# Editing an antibody Fv against glutathione peroxidase

The target is glutathione peroxidase: MSDTPPDRLSSDPRSPFHNAEAMDRGVGIRFNGVERDNVEEYCISEGWVRVPVGKSKDRRGNPMTMKVKGTVEAWFRSPSAE

The starting Fv, with heavy (HC) and light (LC) chains each numbered sequentially: VH: QVQLQESGPGLVKPSETLSLTCTVSGFSMSDYALHWVRQAPGKGLEWLGVIFDPGLINYNTPFTSRLTISVDTSKNQFSLKLSSVTAADTAVYYCARMHKPAFDHWGQGTLVTVSS VL: EIVLTQSPDFQSVTPKEKVTITCRASQSVGDLLHWYQQKPDQSPKLLIKHADELESGIPSRFSGSGSGTDFTLTINSLEAEDAATYYCQQDDELPYTFGQGTKLEIK

Predicted complex (target, then binder):
Amino acid sequence: MSDTPPDRLSSDPRSPFHNAEAMDRGVGIRFNGVERDNVEEYCISEGWVRVPVGKSKDRRGNPMTMKVKGTVEAWFRSPSAE
Amino acid sequence: QVQLQESGPGLVKPSETLSLTCTVSGFSMSDYALHWVRQAPGKGLEWLGVIFDPGLINYNTPFTSRLTISVDTSKNQFSLKLSSVTAADTAVYYCARMHKPAFDHWGQGTLVTVSS
Amino acid sequence: EIVLTQSPDFQSVTPKEKVTITCRASQSVGDLLHWYQQKPDQSPKLLIKHADELESGIPSRFSGSGSGTDFTLTINSLEAEDAATYYCQQDDELPYTFGQGTKLEIK
Repeated sequence: MSDTPPDRLSSDPRSPFHNAEAMDRGVGIRFNGVERDNVEEYCISEGWVRVPVGKSKDRRGNPMTMKVKGTVEAWFRSPSAE
Repeated sequence: QVQLQESGPGLVKPSETLSLTCTVSGFSMSDYALHWVRQAPGKGLEWLGVIFDPGLINYNTPFTSRLTISVDTSKNQFSLKLSSVTAADTAVYYCARMHKPAFDHWGQGTLVTVSS
Repeated sequence: EIVLTQSPDFQSVTPKEKVTITCRASQSVGDLLHWYQQKPDQSPKLLIKHADELESGIPSRFSGSGSGTDFTLTINSLEAEDAATYYCQQDDELPYTFGQGTKLEIK
């Protein structure tokens, strides 16, 4: 019910940082002052985003990602429950 | 076919900026993370940093204040600048591509000597 | 930072011998441990990725094993052209790191 996104959030449903309510509201992410889509995971307090790296895949075929340090801002794209 | 080729001056004076360019062909730069690695004479390999796009860069910790990596996709190039060089920065510099974890393609390497 | 420690640093070997090189990581890297061969005055060449996956074009006498912290590169019947320095490398966590290298020479 918070009107602020979680400090850390992952789009991977297997992650302990996955949050279905936050994902349903949509989360905007700005990294180093630039809005980005396709962010798999972020952490505001630690200051990083995890992004897919092009076409790179691990041995199981999942997208490889890279954790990049920087300033993270996040906001909900829609208000909490009507 | 995948190629990476380093270019730049082979001799740099102490306190100046070392500047190298890697020209790539045979793949789209937007599909891969691109890296710089160096090797001092007789020593091992040292990872310097990675770029995917201008906003997605990481540098090895000792280099965060001196190293700049940039990309120019219109020229199929990415570049390295290392400021305030000393003799300790004398090395062969490699550019490399990562596809699936690991560096699957490397440039030939270019020796940069830091000397008065 | 993940430190990779190779053993041995140097080995003088006879052709046709089986050669084993180890790499130990200071923390688990899963299977994100890779092996490179570097001959004098050449770029490193990828031999094995994902600890045990042989890269295309690499002779089958090379094999890799391990996961987590302990990894092994094996050359089952050494050829003269295998004289080189071998490096392990992890890309599980930035900064990416290499082992210090293992130099193989032919007796």

Every structure and every effect of an edit described here is a computed prediction, not a measurement.

Trial 1. Leucine goes in place of HC Tyr32, which grazes target Val53, and isoleucine in place of HC Pro101, which rests on target Met64. As a result, predicted affinity decreases. The variant has no reliable modelled pose to explain the loss, and the starting design remains the parent.

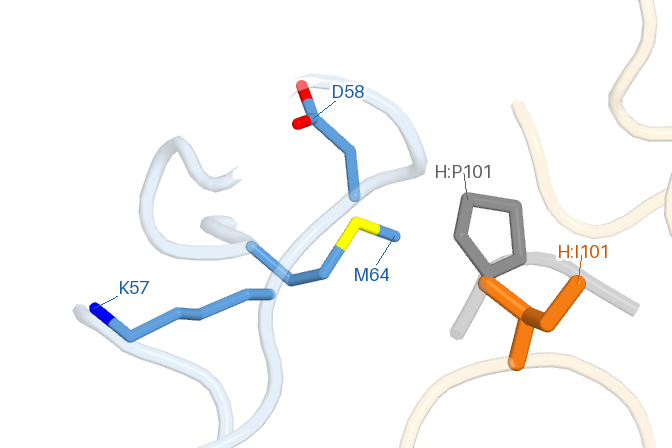
Isoleucine in place of HC Pro101 near target Lys57, Asp58 and Met64, with the old side chain gray, the new one orange and target residues blue. Dashes in these pictures mark polar contacts in a single prediction; a bond that most other predictions lack is treated as absent in the text.

Trial 2. Methionine goes in place of HC Tyr32, and tyrosine in place of HC Phe52, which lies against target Val53 and Gly54. This variant is predicted to lose much of its affinity. Its placement is uncertain, and neither edit can be blamed alone.

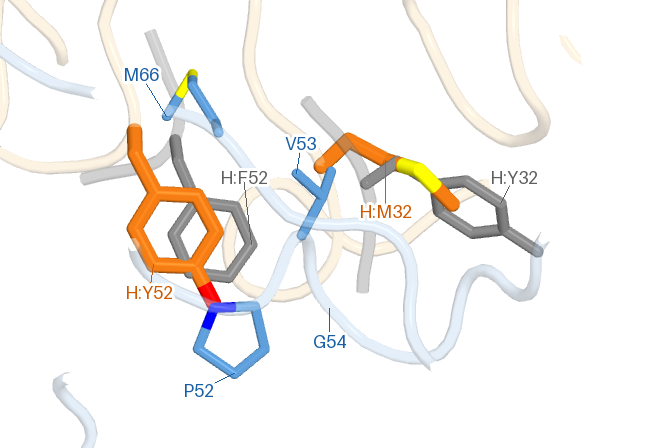
Tyrosine at HC 52 and methionine at HC 32, with target Pro52, Val53, Gly54 and Met66.

Trial 3. Methionine goes in place of HC Asn58, which leans on target Val68. The edit likely makes the Fv a looser binder than the parent, according to the prediction. Methionine ordinarily suits a valine neighbor, but no dependable pose emerges.

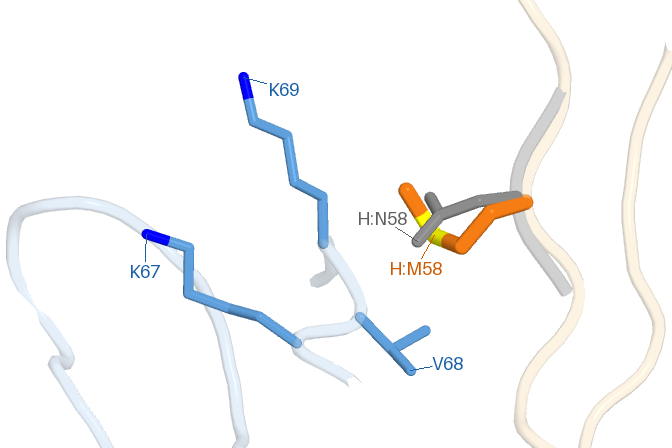
Methionine at HC 58, overlaid on the parent's pose beside target Lys67, Val68 and Lys69.

Trial 4. Serine goes in place of both HC Phe52, which covers target Val53 and Gly54, and HC Lys100, which brushes target Ser56 and Lys57. The thing to know about this pair is that it leaves predicted binding about the same. HC Ser52 hydrogen-bonds to the backbone of target Pro52 and Gly54, which, with new bonds from HC Asn58 and His99, may offset the missing ring. The parent stays.

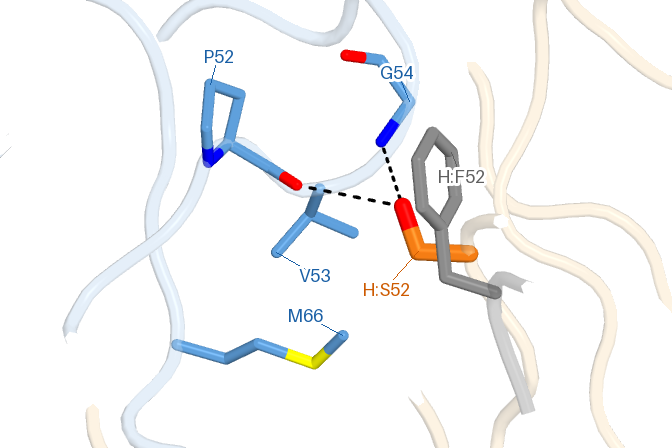
Serine in place of HC Phe52, with target Pro52, Val53, Gly54 and Met66.

Trial 5. Isoleucine goes in place of LC Leu94, which sits against target Met66. As a result, computed affinity increases, and this variant becomes the parent. The backbone of LC Ile94 hydrogen-bonds to target Lys69, while HC Asp31 eases off target Lys55. Isoleucine branches closer to the backbone than leucine and may favor an extended loop shape suited to this target strand.

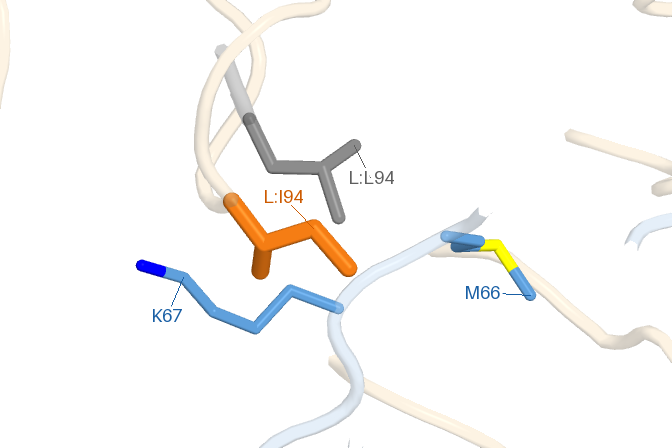
Isoleucine in place of LC Leu94, with target Met66 and Lys67.

Trial 6. Glutamate goes in place of HC Asp31, which skims target Val53 to Lys55, and threonine in place of LC His50, which just reaches target Arg59. The variant is expected to roughly keep the parent's affinity and is not carried forward. LC Thr50 hydrogen-bonds to that arginine, while HC Lys100 takes over from HC Phe52 against target Val53, so gains and losses may cancel.

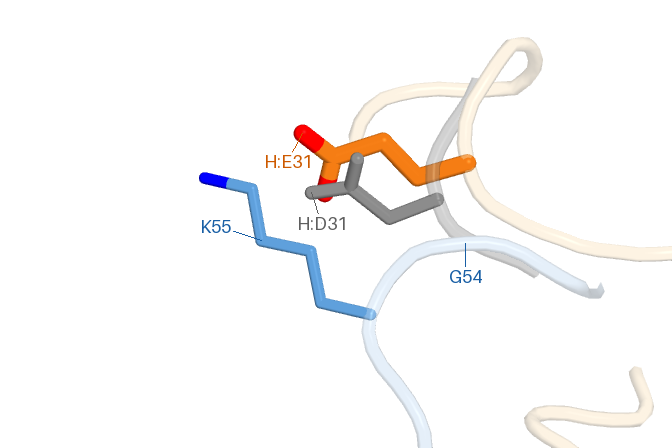
Glutamate in place of HC Asp31, with target Gly54 and Lys55.

Trial 7. Lysine goes in place of HC Asn58, which contacts target Val68 and Lys69 and hydrogen-bonds to the latter's backbone. Leucine goes in place of HC Lys100, which meets target Met64 and bonds to the Thr65 backbone. Together they make a far looser predicted binder, with no trustworthy pose. A positive charge beside target Lys69 may contribute.

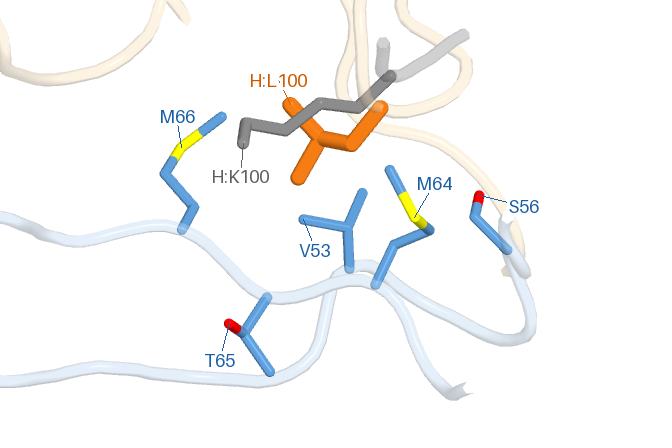
Leucine in place of HC Lys100, with target Val53, Met64 and Thr65.

Trial 8. Tryptophan goes in place of HC Gly55, in faint contact with target Phe31, Asn32 and Arg36, and asparagine in place of LC Leu32, which has no consistent partner. The pair weakens the modelled interaction. The indole lies against target Phe31, Arg36 and Val51, but HC Leu56 loses the first two, and HC Asp53 loses its salt bridge to that arginine. The large ring seems to displace useful neighbors.

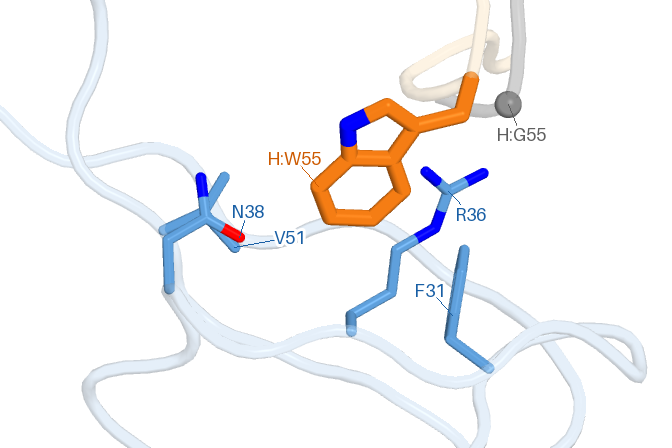
Tryptophan in place of HC Gly55, with target Phe31, Arg36, Asn38 and Val51.

Trial 9. Aspartate goes in place of HC Phe52, now resting on target Val53 and Met66, and glycine in place of LC Asp31, which forms a salt bridge with target Arg59. As a result, predicted affinity drops sharply. No clear pose emerges, but placing a charge against nonpolar residues and deleting an ion pair could both be costly.

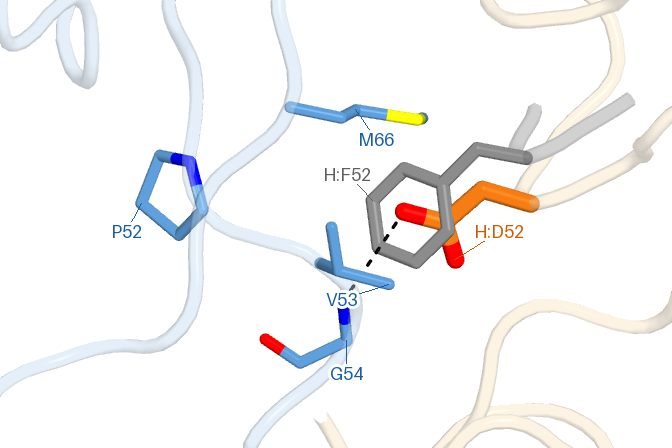
Aspartate in place of HC Phe52, with target Val53, Gly54 and Met66.

Trial 10. Glutamate goes in place of HC Asn58 and leucine in place of HC Lys100, residues that bond to the target backbone at Lys69 and Thr65, respectively. The variant is predicted to lose affinity. Glutamate keeps the first bond, and leucine nestles against target Val53, Ser56 and Met64. Its side chain cannot make the second bond, which may outweigh the added packing.

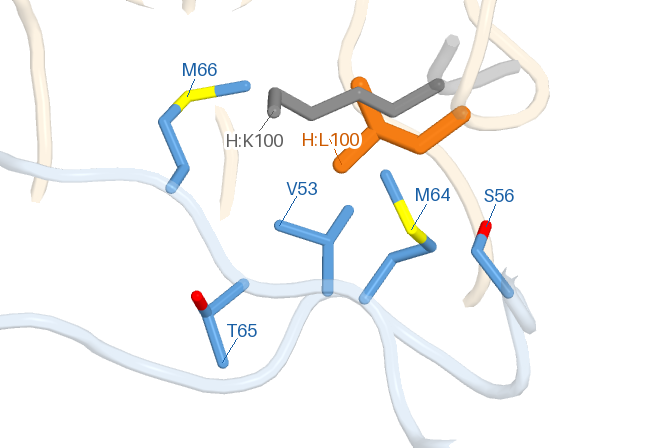
Leucine at HC 100, with target Val53, Ser56, Met64 and Thr65.

Trial 11. Glycine goes in place of LC Asp91, which makes no lasting target contact. The edit is expected to make the Fv a looser binder. Glycine also stays clear of the target, while HC Met98 replaces HC Lys100 against target Met64. The effect is probably indirect, perhaps through loop shape.

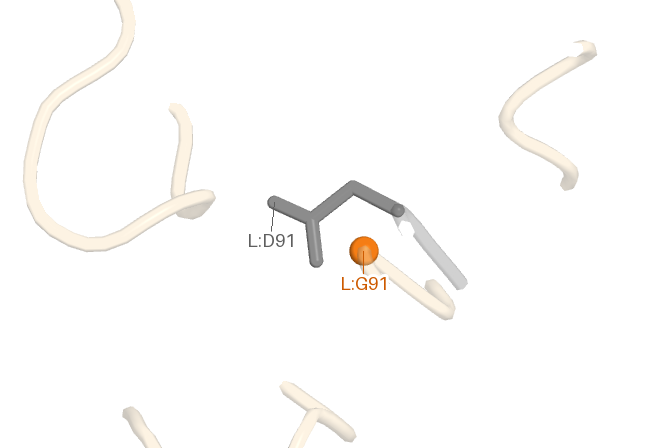
Glycine in place of LC Asp91, with no target residue near enough to draw.

Trial 12. Threonine goes in place of HC Asp31, at the fringe of target Val53 to Lys55, and valine in place of HC Phe52, which presses on target Val53 and Met66. The pair leaves the predicted interaction largely alone, so the parent stays. Valine only grazes target Met66, but LC Tyr96 closes in on it, and HC Thr31 bonds backbone to backbone with target Gly54, plausibly compensating.

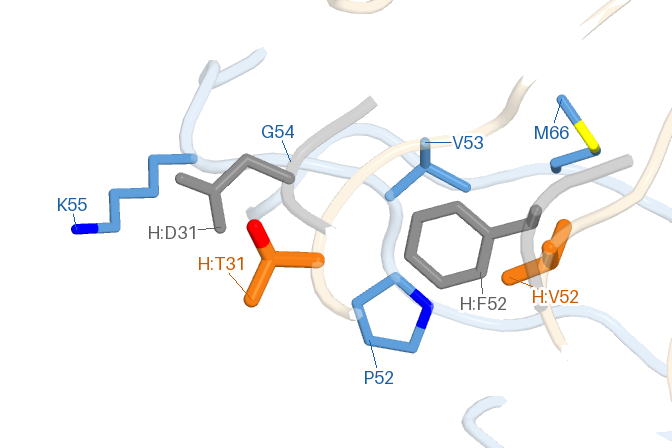
Threonine at HC 31 and valine at HC 52, with target Val53, Gly54, Lys55 and Met66.

Trial 13. Methionine again goes in place of HC Asn58, which in this parent contacts target Val68 and bonds to the Lys69 backbone. As a result, computed affinity falls steeply. Methionine cannot supply that hydrogen bond, which may matter in this pose, though the variant's structure is too uncertain to tell.

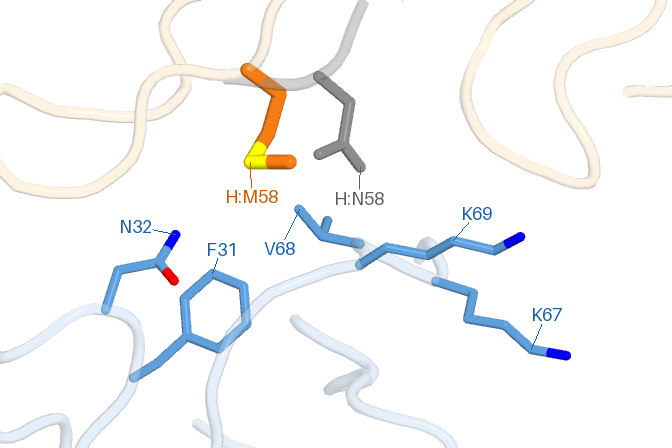
Methionine at HC 58, with target Phe31, Val68 and Lys69.

Trial 14. Methionine in place of HC Asn58, beside target Val68 and Lys69, now comes with valine in place of LC Tyr96, which brushes target Met66. The variant is predicted to gain a great deal of affinity and becomes the parent. The pose shifts: HC Met58 rests on target Val68, HC Leu56 leaves it, and HC Asp31 grips target Lys55 through a salt bridge and a backbone bond. LC Val96 hardly touches the target, yet it is the only difference from trial 13. The smaller side chain may permit a seating that suits methionine, although valine alone is untested.

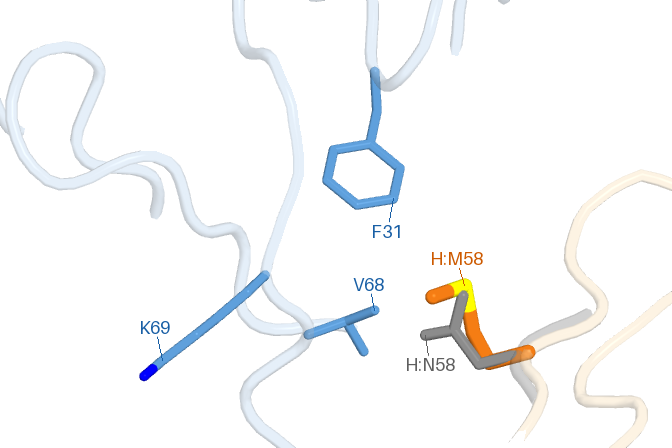
Methionine at HC 58 near target Phe31, Val68 and Lys69, with the previous binder overlaid on the new pose.

Trial 15. Leucine goes in place of HC Lys100, now touching target Val53, Ser56 and Met64, and aspartate in place of LC Glu93, which lies along target Lys67. The prediction is a much looser binder. Leucine meets target Lys57 instead, and the shorter aspartate scarcely reaches target Lys67. New salt bridges from LC Asp31 and Asp52 to target Arg59 apparently cannot repay those losses.

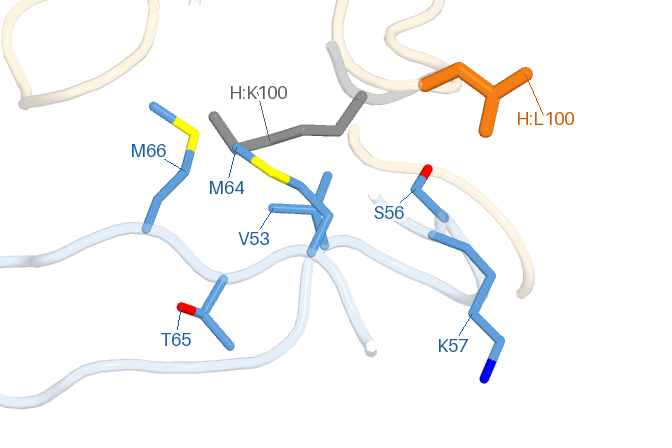
Leucine at HC 100, with target Val53, Ser56, Lys57 and Met64.

Trial 16. Glutamate goes in place of LC Asp92, which pairs with target Arg50 and the Lys67 backbone, and tyrosine in place of LC Glu93, also against that lysine. The thing to know is that these edits greatly weaken the modelled interaction. Both new residues engage target Lys67, but the Arg50 salt bridge disappears and LC Asp91 leaves target Met66. The larger side chains may unseat the loop.

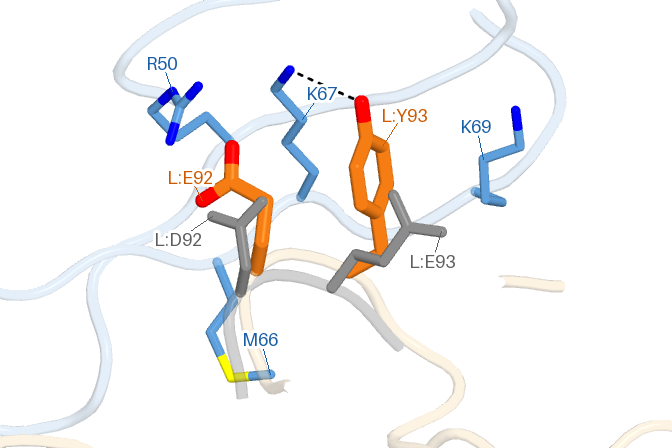
Glutamate at LC 92 and tyrosine at LC 93, with target Arg50, Met66, Lys67 and Lys69.

Trial 17. Asparagine goes in place of HC Pro101, which rests on target Met64, and glycine in place of LC Asp91, now against target Met66. As a result, predicted affinity increases, and both edits enter the parent. HC Asn101 hydrogen-bonds to the backbone of target Thr65, as proline's ring cannot, and LC Ile94 gains contact with target Val68. Glycine alone is unfavorable in trial 11, but on a different parent, so the credit stays with the pair.

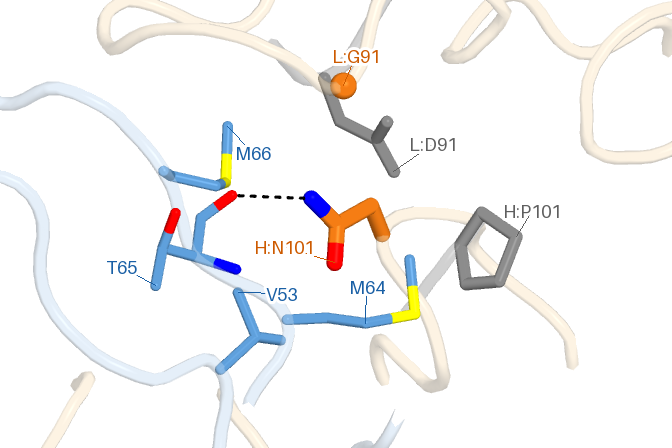
Asparagine at HC 101 and glycine at LC 91, with target Met64, Thr65 and Met66.

Trial 18. Tyrosine goes in place of LC Asp92, the partner of target Arg50 and the Lys67 backbone. The variant is expected to roughly keep the parent's affinity and is not adopted. The backbone bond survives, and the ring lies against the arginine, apparently standing in for the salt bridge.

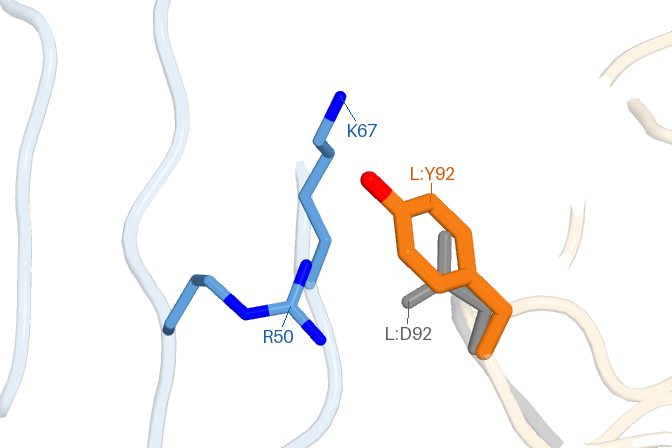
Tyrosine in place of LC Asp92, with target Arg50 and Lys67.

The best design comes from trial 17 and is predicted to bind far better than the start. It carries HC Met58 and Asn101 with LC Gly91, Ile94 and Val96: VH: QVQLQESGPGLVKPSETLSLTCTVSGFSMSDYALHWVRQAPGKGLEWLGVIFDPGLIMYNTPFTSRLTISVDTSKNQFSLKLSSVTAADTAVYYCARMHKNAFDHWGQGTLVTVSS VL: EIVLTQSPDFQSVTPKEKVTITCRASQSVGDLLHWYQQKPDQSPKLLIKHADELESGIPSRFSGSGSGTDFTLTINSLEAEDAATYYCQQGDEIPVTFGQGTKLEIK

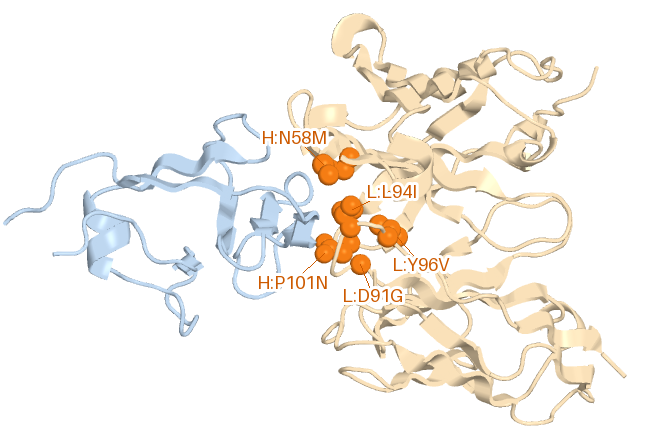
The final complex, with the target pale blue, the binder pale orange and side chains that differ from the start as orange spheres.

The predictions favor a binder that hydrogen-bonds to the target's backbone at Thr65 and Lys67 while covering the nonpolar side chains nearby. HC Asn101 and the backbones of LC 92 and 94 supply those bonds. Hydrophobic HC Phe52, Leu56, Met58 and Met98, with LC Ile94, cover target Phe31, Val51, Val53, Met66 and Val68, while HC Lys100 and LC His50 meet target Met64. Acidic residues at HC 31, HC 53, LC 92 and LC 93 pair with target Lys55, Arg36, Arg50 and Lys69, respectively, though tyrosine also serves at LC 92.

Context matters: methionine at HC 58 is favored only alongside valine at LC 96, and glycine at LC 91 only in the design with asparagine at HC 101. On the evidence of paired edits, the predictions tolerate serine or valine at HC 52 but favor avoiding aspartate or tyrosine there, along with tryptophan at HC 55, leucine at HC 100, and larger side chains at LC 92 and 93 together.